The binding site on the Hpt domain-containing protein from Methylobacterium posed a problem of mixed chemistry. Its helices displayed methionines and leucines alongside arginines, lysines, histidines and glutamates, so an antibody Fv had to cover nonpolar surface while leaving charged groups paired or exposed to water.

Target sequence: MSTPELVNASTIDELADVIGMERLEKLIDRFIASLAEAFPGEGRAAAEVGREAHTFVSMAGMLGCDALSEACRTLEHRVKRGEDIAAPLGEARRARDATHDALVRRRGG

Starting Fv: VH: QVQLQESGPGLVAPSQSLSITCTVSGFSLTSYDVNWVRQPPGKGLEWLGMIEKDGDTYYNSALKSRLSISKDNSKSQVFLKMNSLHTDDTARYYCARQSIMVLPYWGQGTTVTVSS VL: DIVLTQSPASLSASVGETVTITCRASGNIQYFLAWYQQKQGKSPQLLVYYADFLQDGVPSRFSGSGSGTQYSLKINSLQPDDFGSYYCQHSYEYPWTFGGGTKLEIK

Here is the predicted structure of the unmutated complex.
């Protein structure tokens, strides 16, 4: 089983073909800012966390951030089933941080 | 090209169930999410729910106890079912294909009238 | 759920004028805001997505702006074809919601 990519170059290149590089760069910058604020703190209701996870499944998937998208889908499904979310929330936060760093490097390169 | 077409019953009695079929072409239901939106006569747009390419569903909070969305990928069809109809459910019903978290492709809609 | 409050609910304007329609969200929607135009008897058409990305084929006299909880659609130099209804819609989280709409009429 292969590890999902932090940033799938093929997916992001396809998006660039649709919206253009200028819009892609703006969208990436907004996503980086969103990641910095994602899954904050402690004591949030599971339903709130699940809605946030779903938002990031979609946005991360569109930008080719496959590792984050998968981690967030796992988290969302755990919330829907009423299961303990501590472990999948931790995985989502780690994927958030790795994805953030990968996108910053891509923007700098 | 991407097309969506709604087909529904036209007239339905109160307390009965509504079933609408969205037939799609130009794309695969395994690759794109589909949303349902309605518009009562003379009123605004109301999001009803959606089904993801993977089969997960999300619904309007006020209506979720009465709504069910399903699909048949092989027939290129998405289904909306609404139970316990009220006259307030009279509306034009649309299906729309999601792309990049917005709705760029809409069907023409089908009118459903709920009346005795 | 996030509520979108659109203003004004209706607006009369003359050809050639510039108008602005606003959409206020009850919570931060982080640019996940789209604008749709609907002409009478027709399906909605996407105008703007992600707050300020103009959809292909939409005239450049349309523009979107905003962030956080405050968003706007601006129409410069109104044309006869621009009269109709306008809706904002957020896609930040489920459920998605539409604003109440703005009816733009010729003065």

None of these binders was made or tested, and all structures and binding effects are predictions. Binder residues are marked VH or VL and numbered sequentially along each chain; unmarked residues belong to the target. Each round was compared with the parent sequence, meaning the best design up to that point.

In round 1, VL Tyr31Phe was predicted to be neutral and was not kept. Either ring at this CDR-L1 position lay against the target's Arg30, suggesting that the tyrosine hydroxyl added little.

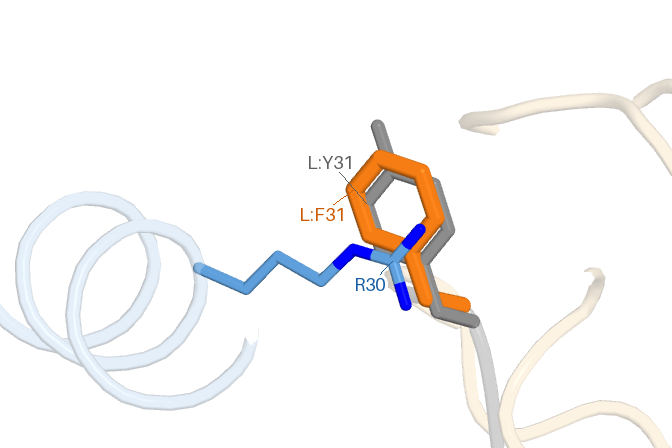
VL Tyr31Phe beside Arg30, with the old side chain in gray, the new one in orange and the target in blue. Dashes in these pictures mark polar contacts in a single prediction; the description keeps to bonds found in a majority of the models.

In round 2, VL Tyr31Lys was predicted to be strongly deleterious. The variant could not be placed reliably on the target, leaving its contacts unknown. A ring can lie flat against arginine, whereas lysine would bring a like charge toward Arg30, a plausible reason for the loss.

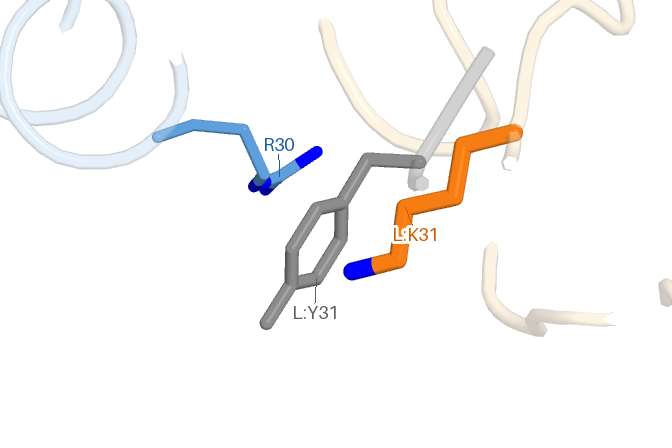
VL Tyr31Lys, shown with the target's Arg30.

Round 3 introduced VL Tyr94Leu in CDR-L3, which was predicted to be beneficial and entered the parent sequence. Leucine packed against His54 as tyrosine had, while VH Asp56 gained a salt bridge to Lys80. The smaller side chain may have let the neighboring VH loop settle more favorably.

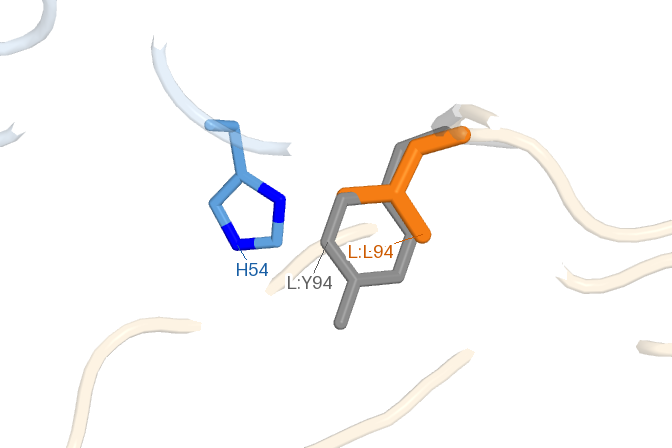
VL Tyr94Leu next to the target's His54.

VL Phe53Gly, in round 4, was predicted to be highly deleterious. The CDR-L2 phenylalanine had rested on Arg23 and Lys26, whose long side chains offer hydrocarbon surface beneath their charged tips. No dependable arrangement emerged for the variant, but glycine presumably removed that packing and may have loosened the loop.

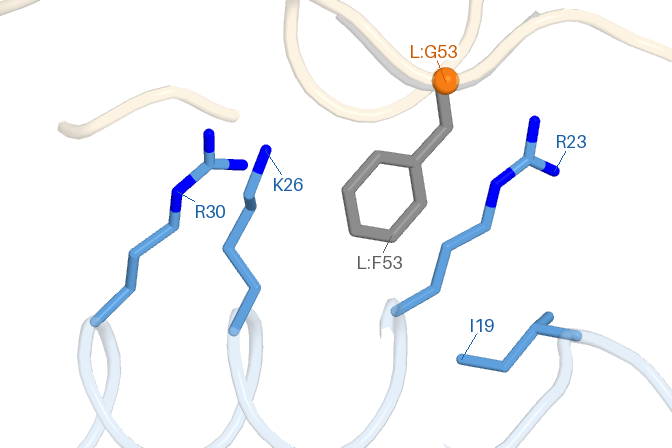
VL Phe53Gly laid onto the earlier design's pose, with Ile19, Arg23, Lys26 and Arg30.

Round 5 combined VH Ile100Leu with VL Phe32Leu/Glu93Leu, a set predicted to be beneficial and carried forward whole. In CDR-H3, VH Leu100 kept the contact with Met62 and also reached Leu15. VL Leu32 lay against Met59, as the phenylalanine had. VL Glu93 had only grazed Arg51 and Thr55, whereas leucine packed against Arg51 and Glu52. VL Gln30 also gained a hydrogen bond to Glu37. Broader nonpolar contact probably helped, although no single substitution could be credited.

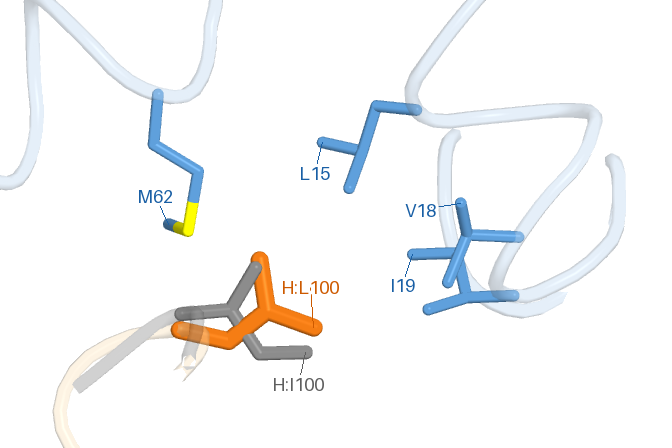
VH Ile100Leu among Leu15, Val18, Ile19 and Met62.

For VL Leu54Pro in round 6, the predicted effect was neutral. This CDR-L2 position made a backbone hydrogen bond to Arg23 with either residue, which may explain why the side chain mattered little.

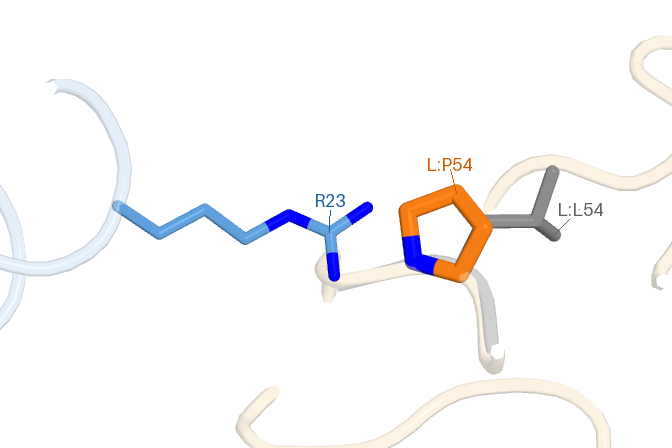
VL Leu54Pro near the target's Arg23.

VL Gln30His, in round 7, was predicted to be neutral too. Glutamine had hydrogen-bonded to Ser34 and Glu37 from CDR-L1. Histidine kept only the Ser34 bond but also packed against that residue, apparently an even trade.

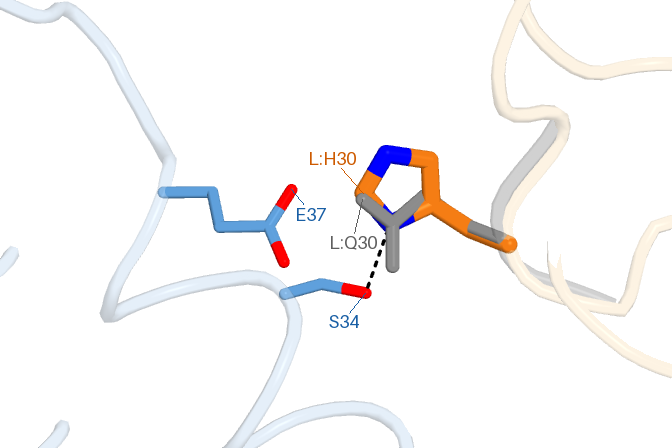
VL Gln30His with Ser34 and Glu37.

Round 8 brought together VH Asp56Tyr/Tyr58Ile and VL Leu54Phe, and was predicted to be deleterious. In CDR-H2, VH Asp56 had formed salt bridges with Arg73 and Lys80, while tyrosine merely leaned on Lys80. VH Tyr58 had packed against His54, Glu76 and Lys80 and hydrogen-bonded to the latter two; isoleucine scarcely reached His54. VH Glu52 also lost its hydrogen bond to His54. Since VL Phe54 preserved the backbone bond to Arg23, the dismantled VH polar network was the likelier cause.

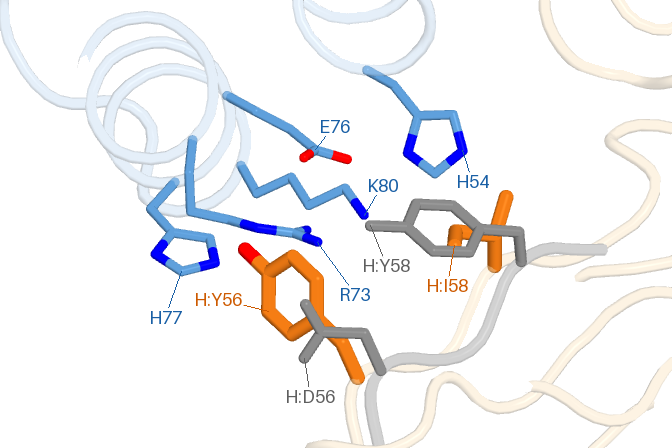
VH Asp56Tyr/Tyr58Ile facing His54, Arg73, Glu76, His77 and Lys80.

In round 9, VL Tyr92Met was predicted to be neutral. Methionine reproduced both the packing and the backbone hydrogen bond with Thr55, so this CDR-L3 position did not seem to need a ring. VL Gln30 lost its bond to Glu37 at no evident cost.

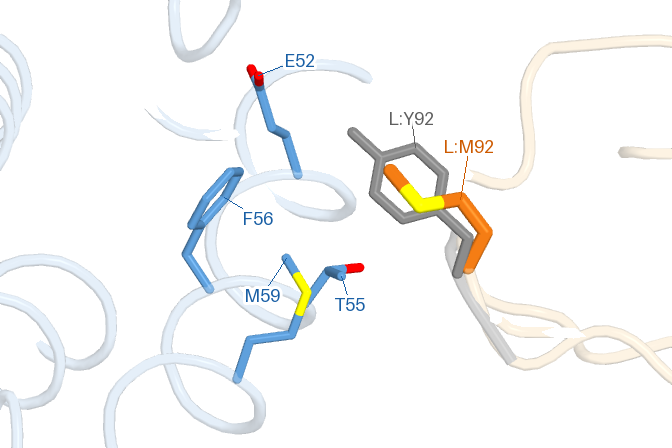
VL Tyr92Met amid Glu52, Thr55, Phe56 and Met59.

Round 10 paired VH Asp54Glu with VL Leu32Tyr/Tyr50Phe, for a neutral predicted result. The longer glutamate formed a salt bridge with Arg73, which the parent's aspartate only brushed. VL Tyr32 still met Met59, and VL Phe50 retained the packing against Leu27 and Met62 and the backbone bond to Arg30. VL Gln30 lost its bond to Ser34, so small gains and losses may have cancelled.

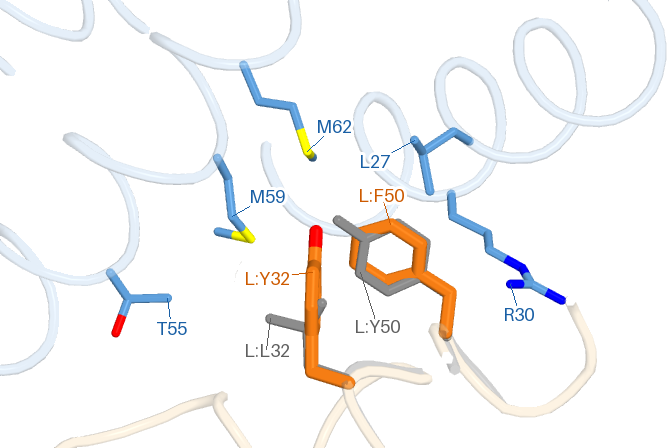
VL Leu32Tyr/Tyr50Phe with Leu27, Arg30, Thr55, Met59 and Met62.

VL Asn28Ser, the substitution in round 11, was predicted to be neutral. Asparagine had hardly touched Glu37, and serine made no lasting contact, as expected at the rim of an interface. Losing the contacts of VH Tyr58 with Glu76 (packing) and VL Gln30 with Glu37 (a hydrogen bond) had no apparent effect.

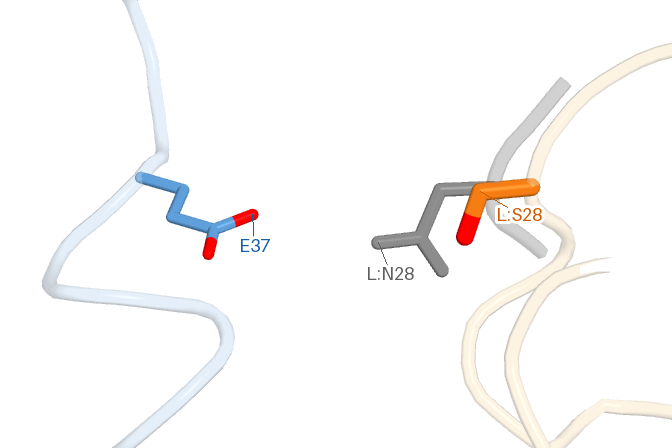
VL Asn28Ser, drawn with the target's Glu37.

In round 12, VH Asp54Ser with VL Phe53Pro/Tyr92Arg was predicted to be strongly deleterious. VH Ser54 gave up only a marginal contact with Arg73. VL Pro53 still touched Arg23 but no longer Lys26. VL Arg92 kept the backbone bond to Thr55 and exchanged packing there for a salt bridge to Glu52. Elsewhere, VL Asp56 paired with Arg23 and VH Tyr58 stopped packing against Glu76. Given round 4, loss of the VL Phe53 ring was the leading suspect, though it was not isolated here.

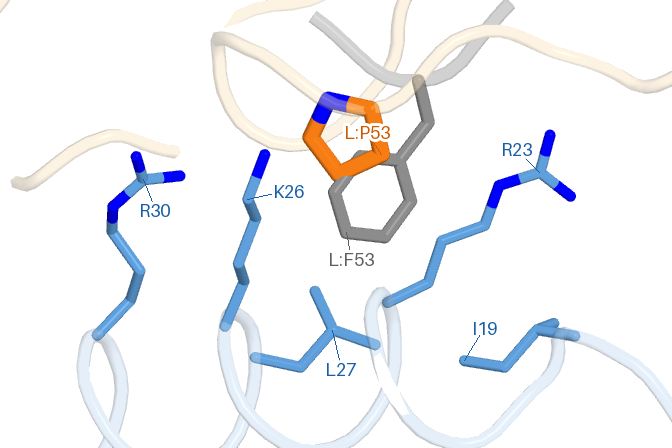
VL Phe53Pro with Ile19, Arg23, Lys26, Leu27 and Arg30.

Round 13 tried VL Tyr92Lys, which was predicted to be neutral. The backbone bond to Thr55 survived without the packing, while hydrogen bonds from VH Tyr58 to Lys80 and VL Gln30 to Ser34 disappeared. A positive charge thus seemed tolerable here, making VL Arg92 a less likely cause of the previous result.

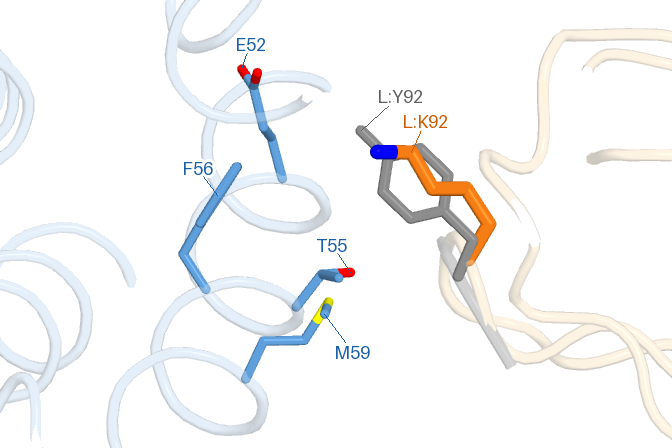
VL Tyr92Lys amid Glu52, Thr55, Phe56 and Met59.

The prediction for VL Asn28Leu in round 14 was neutral. The faint contact with Glu37 vanished and leucine found no steady partner, again suggesting that this CDR-L1 position lay outside the working interface.

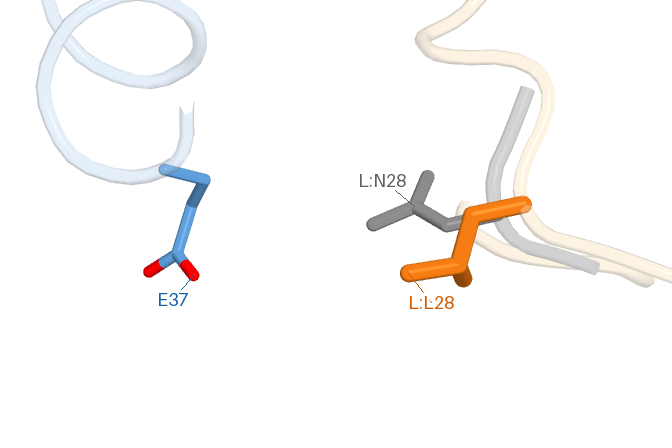
VL Asn28Leu, drawn with the target's Glu37.

Round 15 joined VH Asp56Ser to VL Gln30His/Tyr31Phe and was predicted to be neutral. As before, VL His30 engaged Ser34 but not Glu37, and VL Phe31 lay against Arg30. VH Ser56 lost both salt bridges and only skimmed Lys80. Those bridges therefore looked dispensable in this setting, hinting that round 8 had suffered more from losing VH Tyr58 or from the bulk of VH Tyr56.

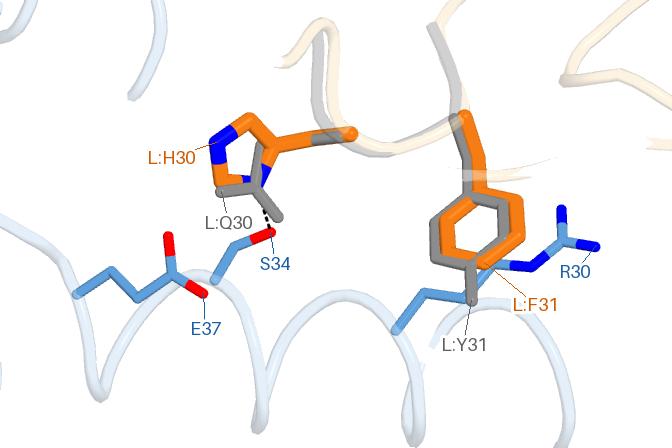
VL Gln30His/Tyr31Phe alongside Arg30, Ser34 and Glu37.

VH Asp54Val with VL Tyr31Phe/Leu54Gly, in round 16, was likewise predicted to be neutral. Valine stayed as marginal to Arg73 as aspartate had been, and VL Phe31 kept the packing against Arg30. Even VL Gly54 held the hydrogen bond to Arg23, consistent with a role for the backbone alone.

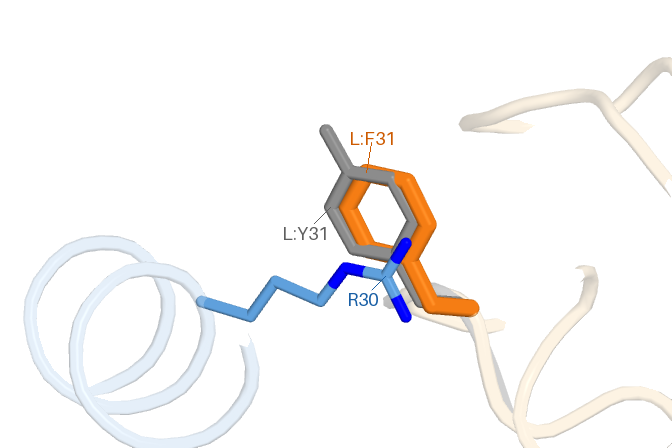
VL Tyr31Phe against the target's Arg30.

In round 17, VL Phe53Ile was predicted to be deleterious. Isoleucine still packed against Arg23 and Lys26 and added Leu27, so the local contacts did not explain the result. Farther away, VL Gln30 traded its bonds to Ser34 and Glu37 for a backbone bond to Ser34, VL Tyr31 reached Ala33, VL Asp56 paired with Arg23, and VH Tyr58 lost its packing against Glu76. Replacing a flat ring with a branched side chain may have shifted the whole Fv.

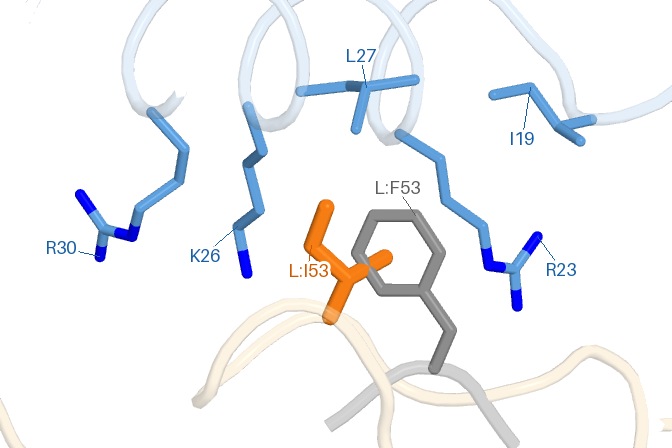
VL Phe53Ile with Ile19, Arg23, Lys26, Leu27 and Arg30.

Round 18 introduced VL Tyr50Arg/Asp52Ile/Tyr92Asn, predicted to be severely deleterious. In the parent sequence, VL Tyr50 covered Leu27 and Met62, VL Asp52 formed salt bridges with Lys26 and Arg30, and VL Tyr92 met Thr55. The variant's contacts could not be modelled with confidence. Adding a positive charge and removing a negative one beside this basic patch probably hurt, although the three effects could not be separated.

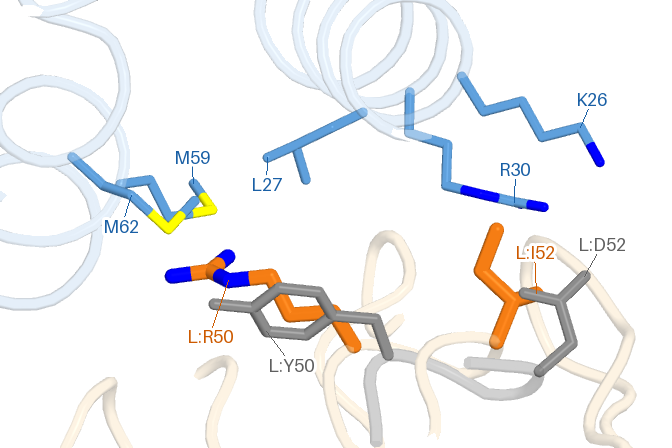
VL Tyr50Arg/Asp52Ile with Lys26, Leu27, Arg30, Met59 and Met62.

The best design overall came from round 5 and carried VH Ile100Leu and VL Phe32Leu/Glu93Leu/Tyr94Leu. It was predicted to be far better than the starting Fv, with a confidently modelled interface.

Final Fv: VH: QVQLQESGPGLVAPSQSLSITCTVSGFSLTSYDVNWVRQPPGKGLEWLGMIEKDGDTYYNSALKSRLSISKDNSKSQVFLKMNSLHTDDTARYYCARQSLMVLPYWGQGTTVTVSS VL: DIVLTQSPASLSASVGETVTITCRASGNIQYLLAWYQQKQGKSPQLLVYYADFLQDGVPSRFSGSGSGTQYSLKINSLQPDDFGSYYCQHSYLLPWTFGGGTKLEIK

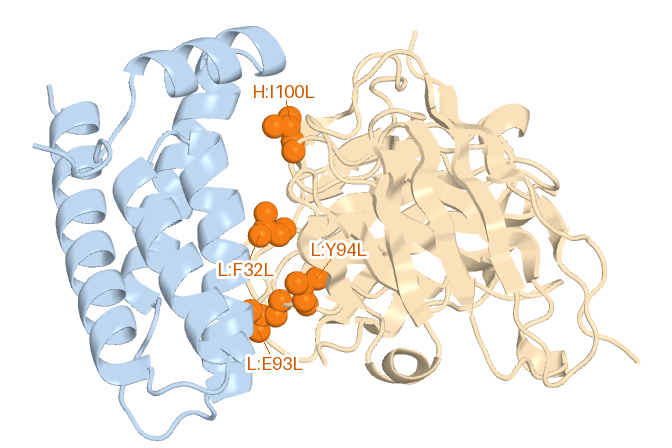
The final complex, with the target in pale blue, the binder in pale orange and the side chains changed from the start as orange spheres.

Taken together, the predictions favored nonpolar side chains across the middle of the site: VL Leu94 against His54 and, as a group, VH Leu100 against Leu15 and Met62, VL Leu32 against Met59, and VL Leu93 against Arg51 and Glu52. Over the basic stretch from Arg23 to Arg30, they favored aromatic rings at VL positions 31, 50 and 53, with VL Asp52 as a countercharge, although VL positions 50 and 52 were varied only in combinations. At the other end, they favored keeping VH Tyr58 and the polar network around His54, Arg73, Glu76 and Lys80. VL positions 28, 30, 54 and 92 and VH position 54 appeared tolerant of change. The changes to avoid, by these predictions, were removing the VL Phe53 ring, bringing positive charge toward Lys26 and Arg30, and replacing VH Asp56 and VH Tyr58 together with less polar residues.